Engineer: How does a nanobody grip a helical surface where leucines and a phenylalanine lie among charged side chains? It has to cover the greasy parts without stranding charges away from water. The target is a DUF465 domain-containing protein.

Target sequence: MAEQDERELQAELARLQQEHRDLDAAIDALHQSPAPDLLRLQRLKKRKLLLRDRIAFIEDQITPDIIA

Starting nanobody: QVQLQESGGGLVQAGGSLRLSCTTSGRGLGGMVLSWFRQAPGEEREFVGAITGLRGYTYYADSVKGRFTISRDNAKNTFYLQMNSLKTEDTAVYYCAAEVWRGRSVYDTEEYWGQGTQVTVSS

Co-folded model of the target and the binder:
Amino acid sequence: MAEQDERELQAELARLQQEHRDLDAAIDALHQSPAPDLLRLQRLKKRKLLLRDRIAFIEDQITPDIIA
Amino acid sequence: QVQLQESGGGLVQAGGSLRLSCTTSGRGLGGMVLSWFRQAPGEEREFVGAITGLRGYTYYADSVKGRFTISRDNAKNTFYLQMNSLKTEDTAVYYCAAEVWRGRSVYDTEEYWGQGTQVTVSS
């Protein structure tokens, strides 16, 4: 992998990890609401799963294990 | 464009089991969350559970946790809903739906729906 390409993937990973933390905070805030919007909560939880999927994919590109 | 087709619905006795399939076409499973929903007559559509396309991370509604399992077969571009210990209140039309990541933001997704398959649980 070219050094420039790896640096770009690491920048993307850092951005997605920050989005994951922001999403966790948003989910926590919705759980603390006196009348939580269950459809919004469900949507945010699904987006969190999708984000984890993408993060794992990028991590494999940067540090592939021996099997990959 | 993602196309979704459910199959496997039918009539089953309470306590029984049934497996639904959702076959996807138009793209691979990356960047996708596949969800199952159900809707009984006169009720709002209810979330059942979801699975991601690459790593298979899952999330289930409390009403089905422990009884239903979502899985996938990437080679067949197919997702499954295994329903065990079925109850009459599980009677509904079951839908699969996909949210597909379009852009850079996790909030930028396109949503696609299947046509639904009827599940009827008799006492």

Analyst: Every structure and binding effect here is computed rather than measured. Numbering runs sequentially along each chain, with no antibody scheme, and each variant is built on and compared with the best design so far.

Engineer: Give me a call on A50Y in CDR2: keep, cut, or indifferent?

Analyst: Cut; predicted binding worsens. The binder's A50 rests against target K46, and with tyrosine the complex has no reliable placement. A plausible reading is that the ring cannot fit where a methyl sits.

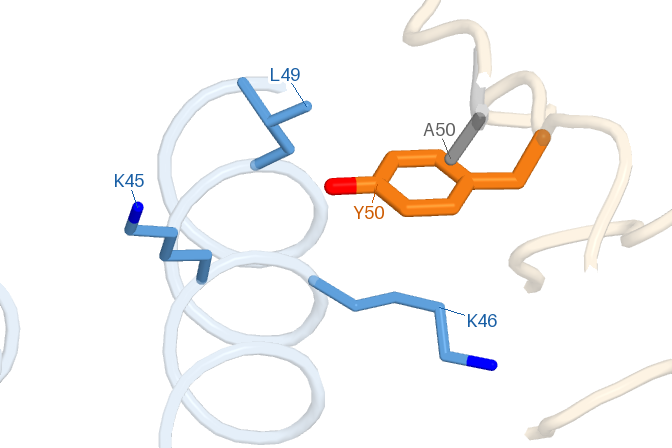
A50Y beside target K45, K46 and L49, with the old side chain gray, the new one orange and target residues blue. Each close-up shows one of several predicted models, with close polar atoms joined by dashes; the text goes by what most predictions agree on, which may be fewer bonds.

Engineer: Consider R55N in CDR2. Does it raise, lower, or preserve binding?

Analyst: Lowers it, in the prediction. Arginine lies against target D53 and A56, hydrogen-bonds to D53 through its backbone, and forms a salt bridge with D60. The variant yields no trustworthy structure, so I can only infer that short, neutral asparagine lacks the needed reach or charge.

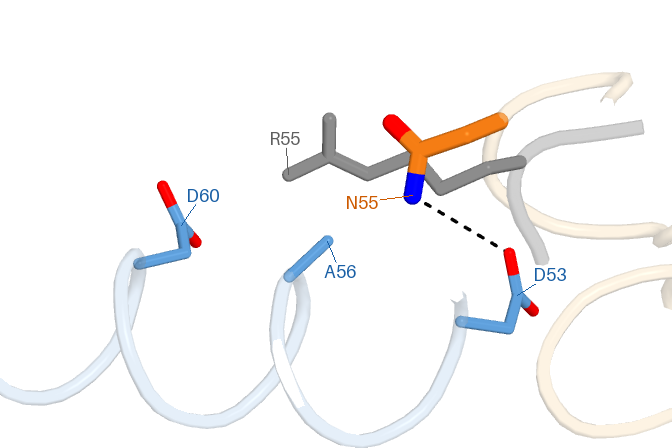
R55N with target D53, A56 and D60.

Engineer: What would you anticipate from G53A+E99W?

Analyst: A predicted decline. The binder's G53, in CDR2, grazes target D53, while E99, in CDR3, pairs with the charge of target K46. The new arrangement is uncertain. Tryptophan replaces that acid with bulk and alanine may constrain the loop, but their effects cannot be separated.

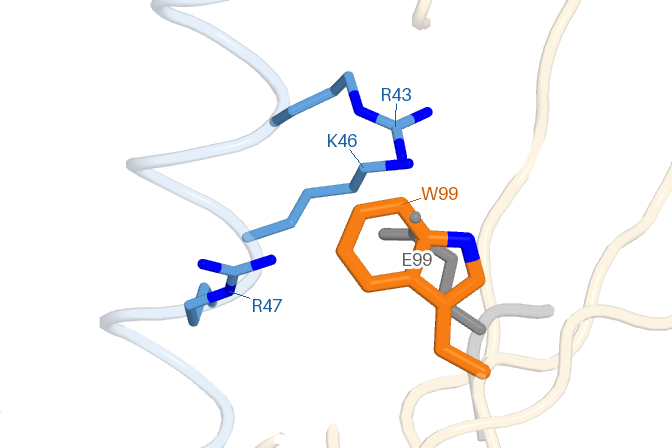
E99W with target R43, K46 and R47.

Engineer: Does E99G+R102T, both in CDR3, bind less or more avidly than the best design so far?

Analyst: Less avidly, as modelled, with no dependable binding geometry. The binder's R102 has no consistent target partner, so suspicion falls on losing the salt bridge to target K46, although either edit could alter the loop's shape.

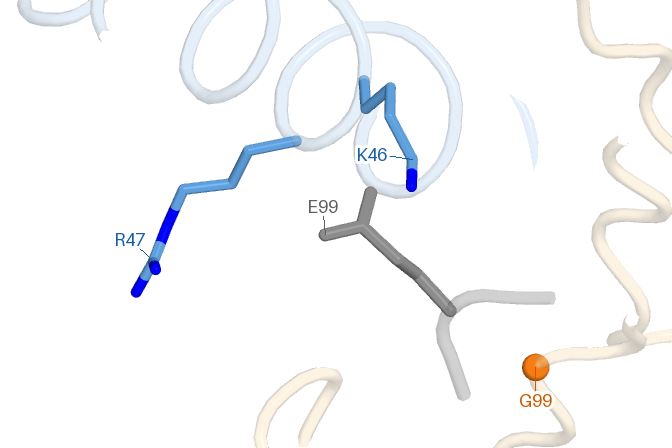
E99G with target K46 and R47.

Engineer: Would T52Y+Y57D, both in CDR2, hurt how this binder sticks?

Analyst: Yes, it's predicted to hurt. The binder's T52 nestles against target L49 and D53 and hydrogen-bonds to the latter, while its Y57 covers target R52 and D53. The variant cannot be placed with confidence. Crowding at 52 and a new acid near D53 are both possible causes.

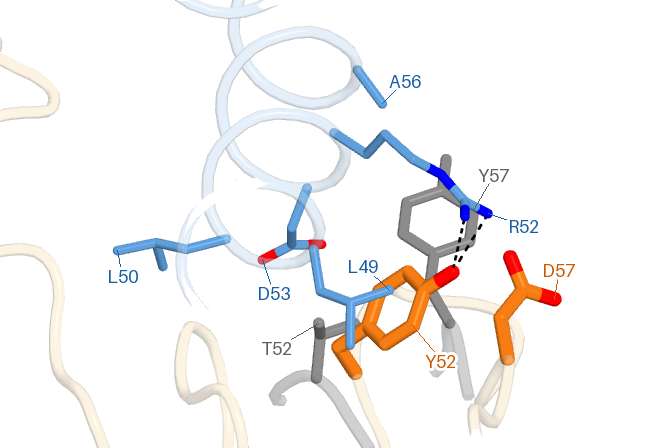
T52Y+Y57D with target L49, L50, R52, D53 and A56.

Engineer: Keep, cut, or indifferent on A50E+Y57P?

Analyst: Cut; computed binding worsens. An acid near target K46 sounds attractive, but no convincing complex emerges. Glutamate may be too large for alanine's space, or proline may bend CDR2 while removing the ring that meets target R52 and D53.

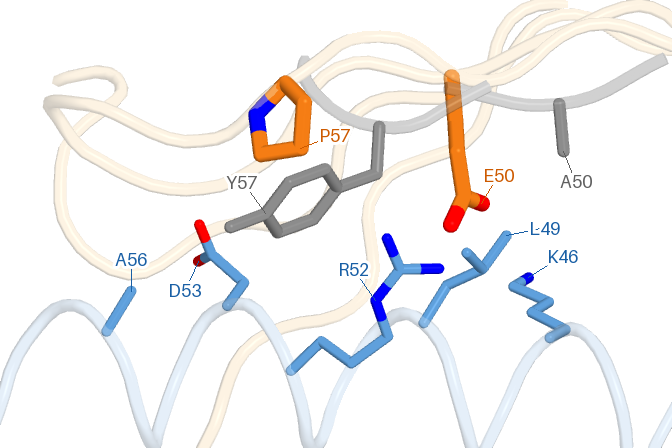
A50E+Y57P with target K46, L49, R52, D53 and A56.

Engineer: Does T52Q alone raise, lower, or preserve binding?

Analyst: It is expected to lower it. Glutamine can hydrogen-bond, as threonine does to target D53, yet the binder's position becomes uncertain. That suggests the space beside target L49 and D53 needs a short side chain, and polarity is not enough.

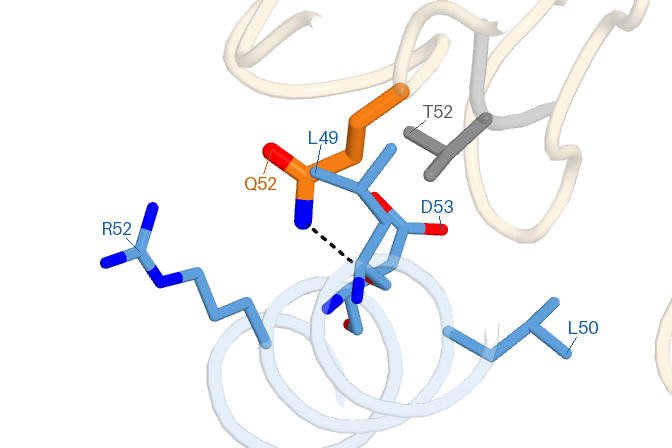
T52Q with target L49, L50, R52 and D53.

Engineer: What outcome would you expect from V106Y in CDR3?

Analyst: Essentially no predicted change, so valine stays. It only skims target E19, R47 and L51, whereas tyrosine settles against L23, L44 and R47. Binder Y57 also picks up target L49, and binder W101 picks up target R47, but binder Y107 loses R47. The gains and the loss may offset each other.

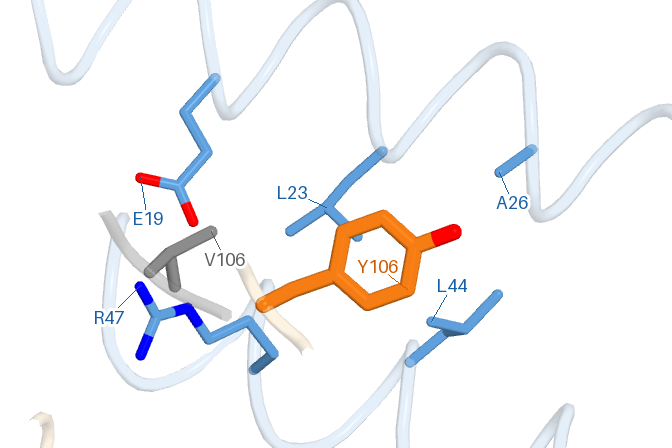
V106Y with target E19, L23, A26, L44 and R47, the old binder overlaid on the new pose.

Engineer: Does S35W, in CDR1, bind less or more avidly?

Analyst: Less avidly, by prediction. Serine just brushes target K46, and tryptophan leaves no well-defined complex. Probably there is too little room: a light contact need not mean a cavity waiting to be filled.

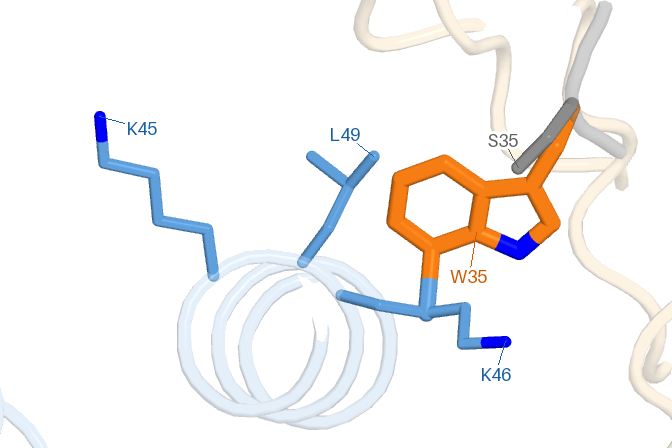
S35W with target K45, K46 and L49.

Engineer: Would Y107F in CDR3 hurt?

Analyst: No, the prediction shows no real effect, and tyrosine stays. Either ring leans on target R47, so the hydroxyl looks dispensable. The binder's framework F47 gains contact with target K46, without evident benefit.

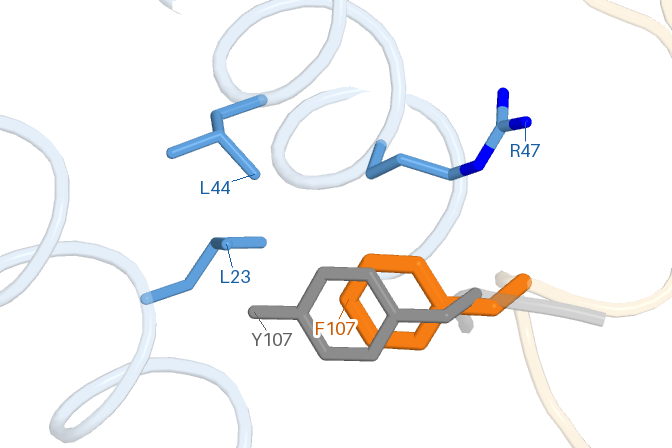
Y107F with target L23, L44 and R47.

Engineer: Your call on G30I in CDR1: keep, cut, or indifferent?

Analyst: Keep; predicted binding improves, making this the best design so far. Glycine has no lasting contact, while isoleucine reaches target F57. Covering that aromatic ring with hydrocarbon plausibly shields both from water. The backbone of binder G53 also gains a hydrogen bond to target D53.

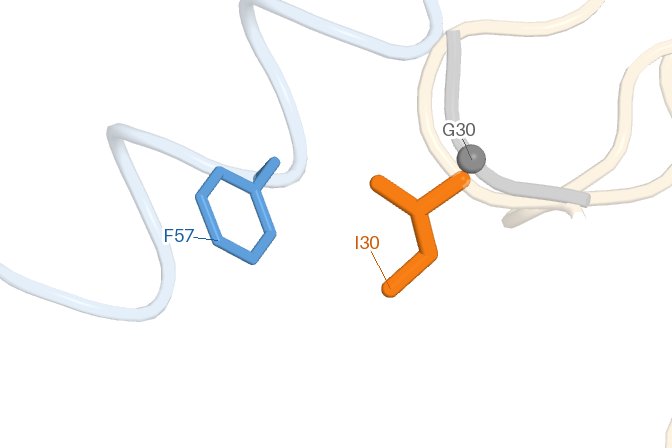
G30I with target F57.

Engineer: Consider R55K. Does it raise, lower, or preserve binding?

Analyst: Preserves it, as modelled, and arginine stays. Lysine retains the backbone bond to target D53 and contact with A56, but loses the D60 salt bridge. Binder G53 and L54 also let go of target D53 and A56, respectively. That bridge thus seems dispensable; given asparagine's result, length or positive charge may matter more.

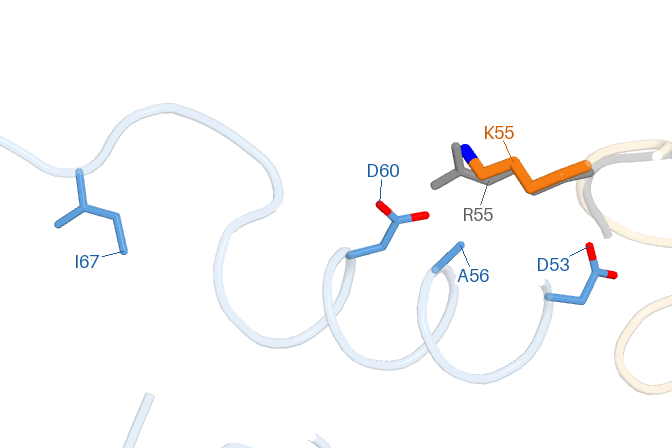
R55K with target D53, A56, D60 and I67.

Engineer: What would you anticipate from I30P+Y107Q?

Analyst: A decline in computed binding. These edits remove the isoleucine on target F57 and the ring on target R47, and the resulting complex is too uncertain to read. Either loss could matter, as could proline's restriction of CDR1.

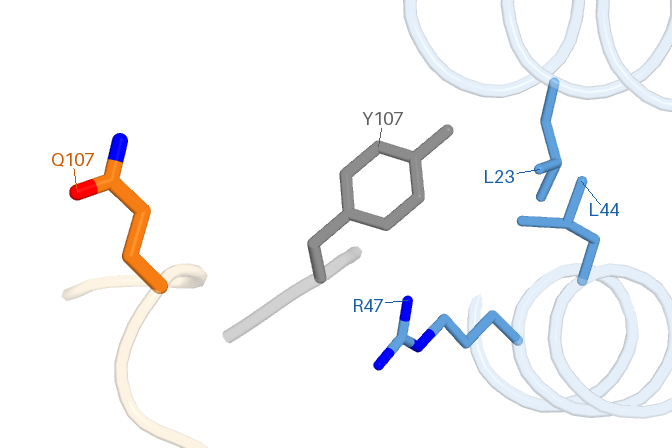
Y107Q with target L23, L44 and R47, the variant overlaid on the earlier design's pose.

Engineer: Does T52S bind less or more avidly than the best design so far?

Analyst: More avidly, in the prediction, so it is carried forward with G30I. Serine keeps threonine's contacts with target L49 and D53, including the hydrogen bond, and binder V33 gains contact with L49. Since tyrosine, in a paired edit, and glutamine both fare worse, I infer a tight spot where shedding a methyl eases the fit.

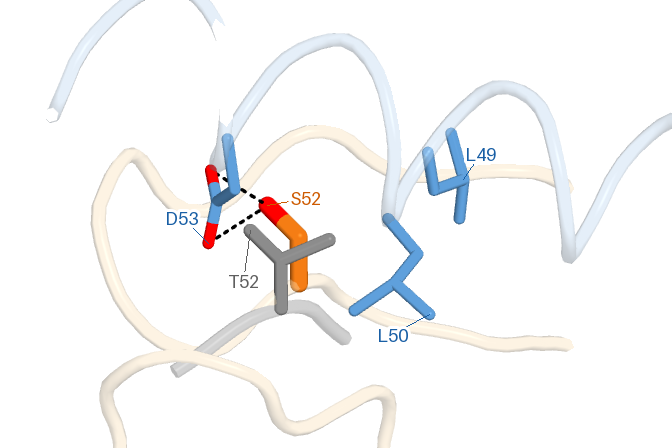
T52S with target L49, L50 and D53.

Engineer: Would V33L in CDR1 hurt how it sticks?

Analyst: No, it's predicted to help, and it is kept. Valine touches target L49 and L50; leucine holds both and extends to K46, although binder A50 loses its contact there. Lysine's stem is hydrocarbon, so the longer side chain probably covers a continuous greasy patch.

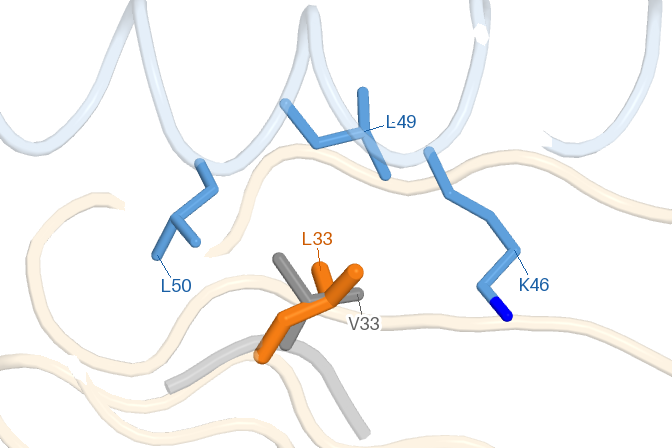
V33L with target K46, L49 and L50.

Engineer: Give me a call on Y57H+G103V.

Analyst: Cut; predicted binding worsens greatly. Tyrosine spans target L49 and R52, whereas histidine touches and hydrogen-bonds to R52 but gives up L49. In CDR3, glycine grazes target R54 and valine finds no regular partner. Binder E99 also loses its salt bridge to target K46. Reduced hydrophobic cover or a reshaped CDR3 could be responsible, and neither edit is isolated.

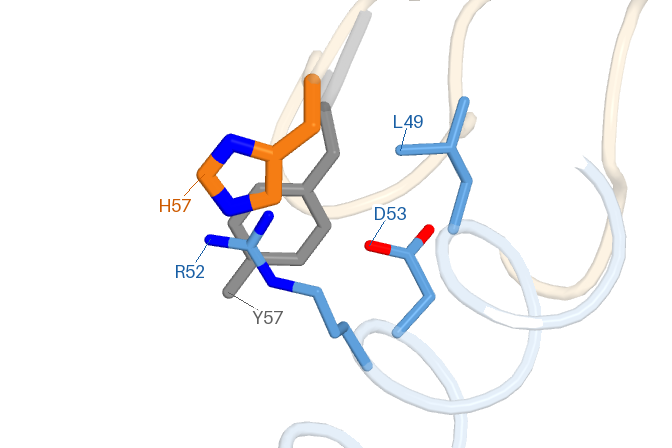
Y57H with target L49, R52 and D53.

Engineer: Does M32I in CDR1 raise, lower, or preserve binding?

Analyst: Preserves it, as computed, so methionine stays. Both side chains sit at the fringe of target L50 and D53, which fits a position contributing little directly.

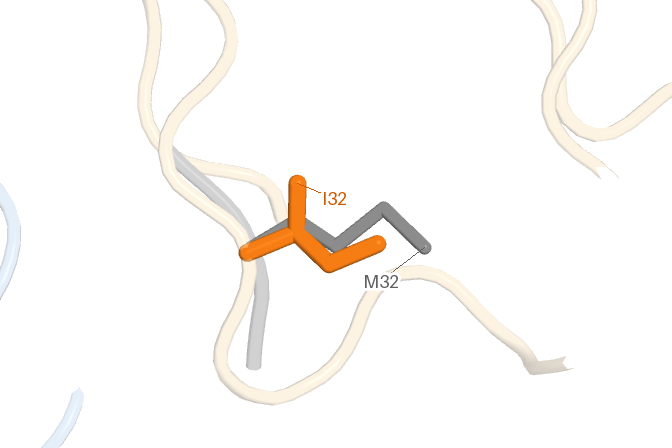
M32I, with no target residue near enough to be drawn.

Engineer: What would you anticipate from W101M+R104P in CDR3?

Analyst: A predicted improvement, and both edits are kept. Tryptophan contacts target L50, D53, R54 and F57; methionine retains only L50 and R54. Arginine forms a salt bridge with target E12 but sits near the like charge of R15, while proline merely brushes E12. The lost contacts don't explain a gain. Relieved repulsion, a stiffer loop or methionine's adaptable shape might, but neither edit can take the credit alone.

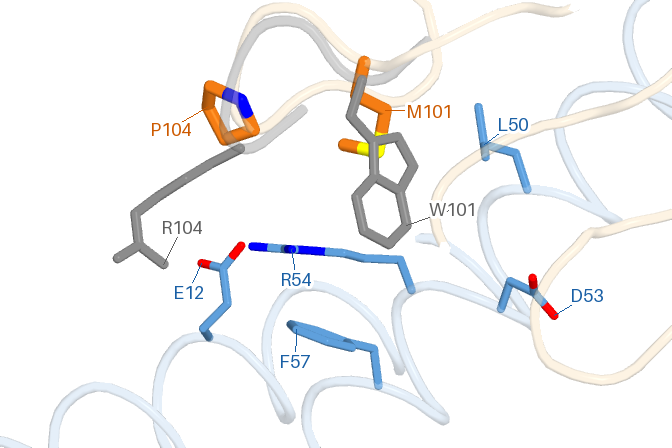
W101M+R104P with target E12, L50, D53, R54 and F57.

Engineer: Which design comes out best overall?

Analyst: The one carrying G30I+V33L+T52S+W101M+R104P. It is predicted to bind far better than the start, with a confidently modelled interface.

Its sequence: QVQLQESGGGLVQAGGSLRLSCTTSGRGLIGMLLSWFRQAPGEEREFVGAISGLRGYTYYADSVKGRFTISRDNAKNTFYLQMNSLKTEDTAVYYCAAEVMRGPSVYDTEEYWGQGTQVTVSS

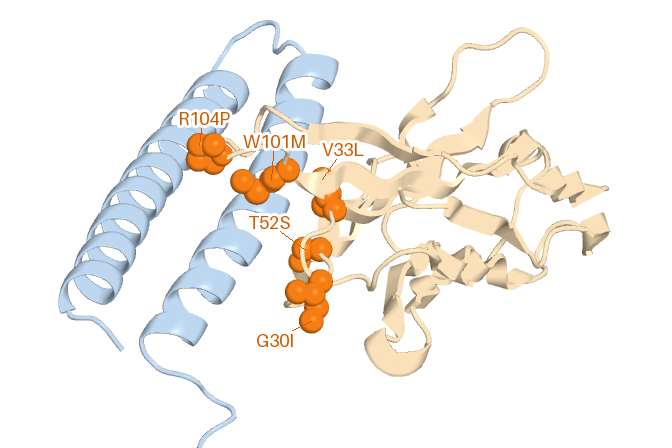
The whole final complex, with the target pale blue, the binder pale orange and side chains that differ from the start as orange spheres.

Engineer: What does this target want from a binder?

Analyst: The predictions favor a close-fitting CDR2 around target D53, with a small hydroxyl side chain at binder position 52 and backbone hydrogen bonds from G53, L54 and R55. Position 55 appears to suit a long, positive side chain, either arginine or lysine.

They also favor aliphatic cover: binder I30 toward target F57, although that contact is not a steady one in the final model, and binder L33 across target K46 and L49. Binder M101 sits on target L50 and R54, and is supported only together with P104. In the best design, binder E99 supplies an acid for target K46 and R47, while binder rings lie along long polar side chains: F47 and Y59 near target Q42, Y57 on target R52, and Y107 on target R47, where phenylalanine serves equally.

The predictions argue against bulk at binder positions 35, 50 and 52, and against a short neutral residue at 55. Less certainly, because the evidence comes from paired edits, they favor retaining the acid at 99, the rings at 57 and 107, and the glycines at 53 and 103.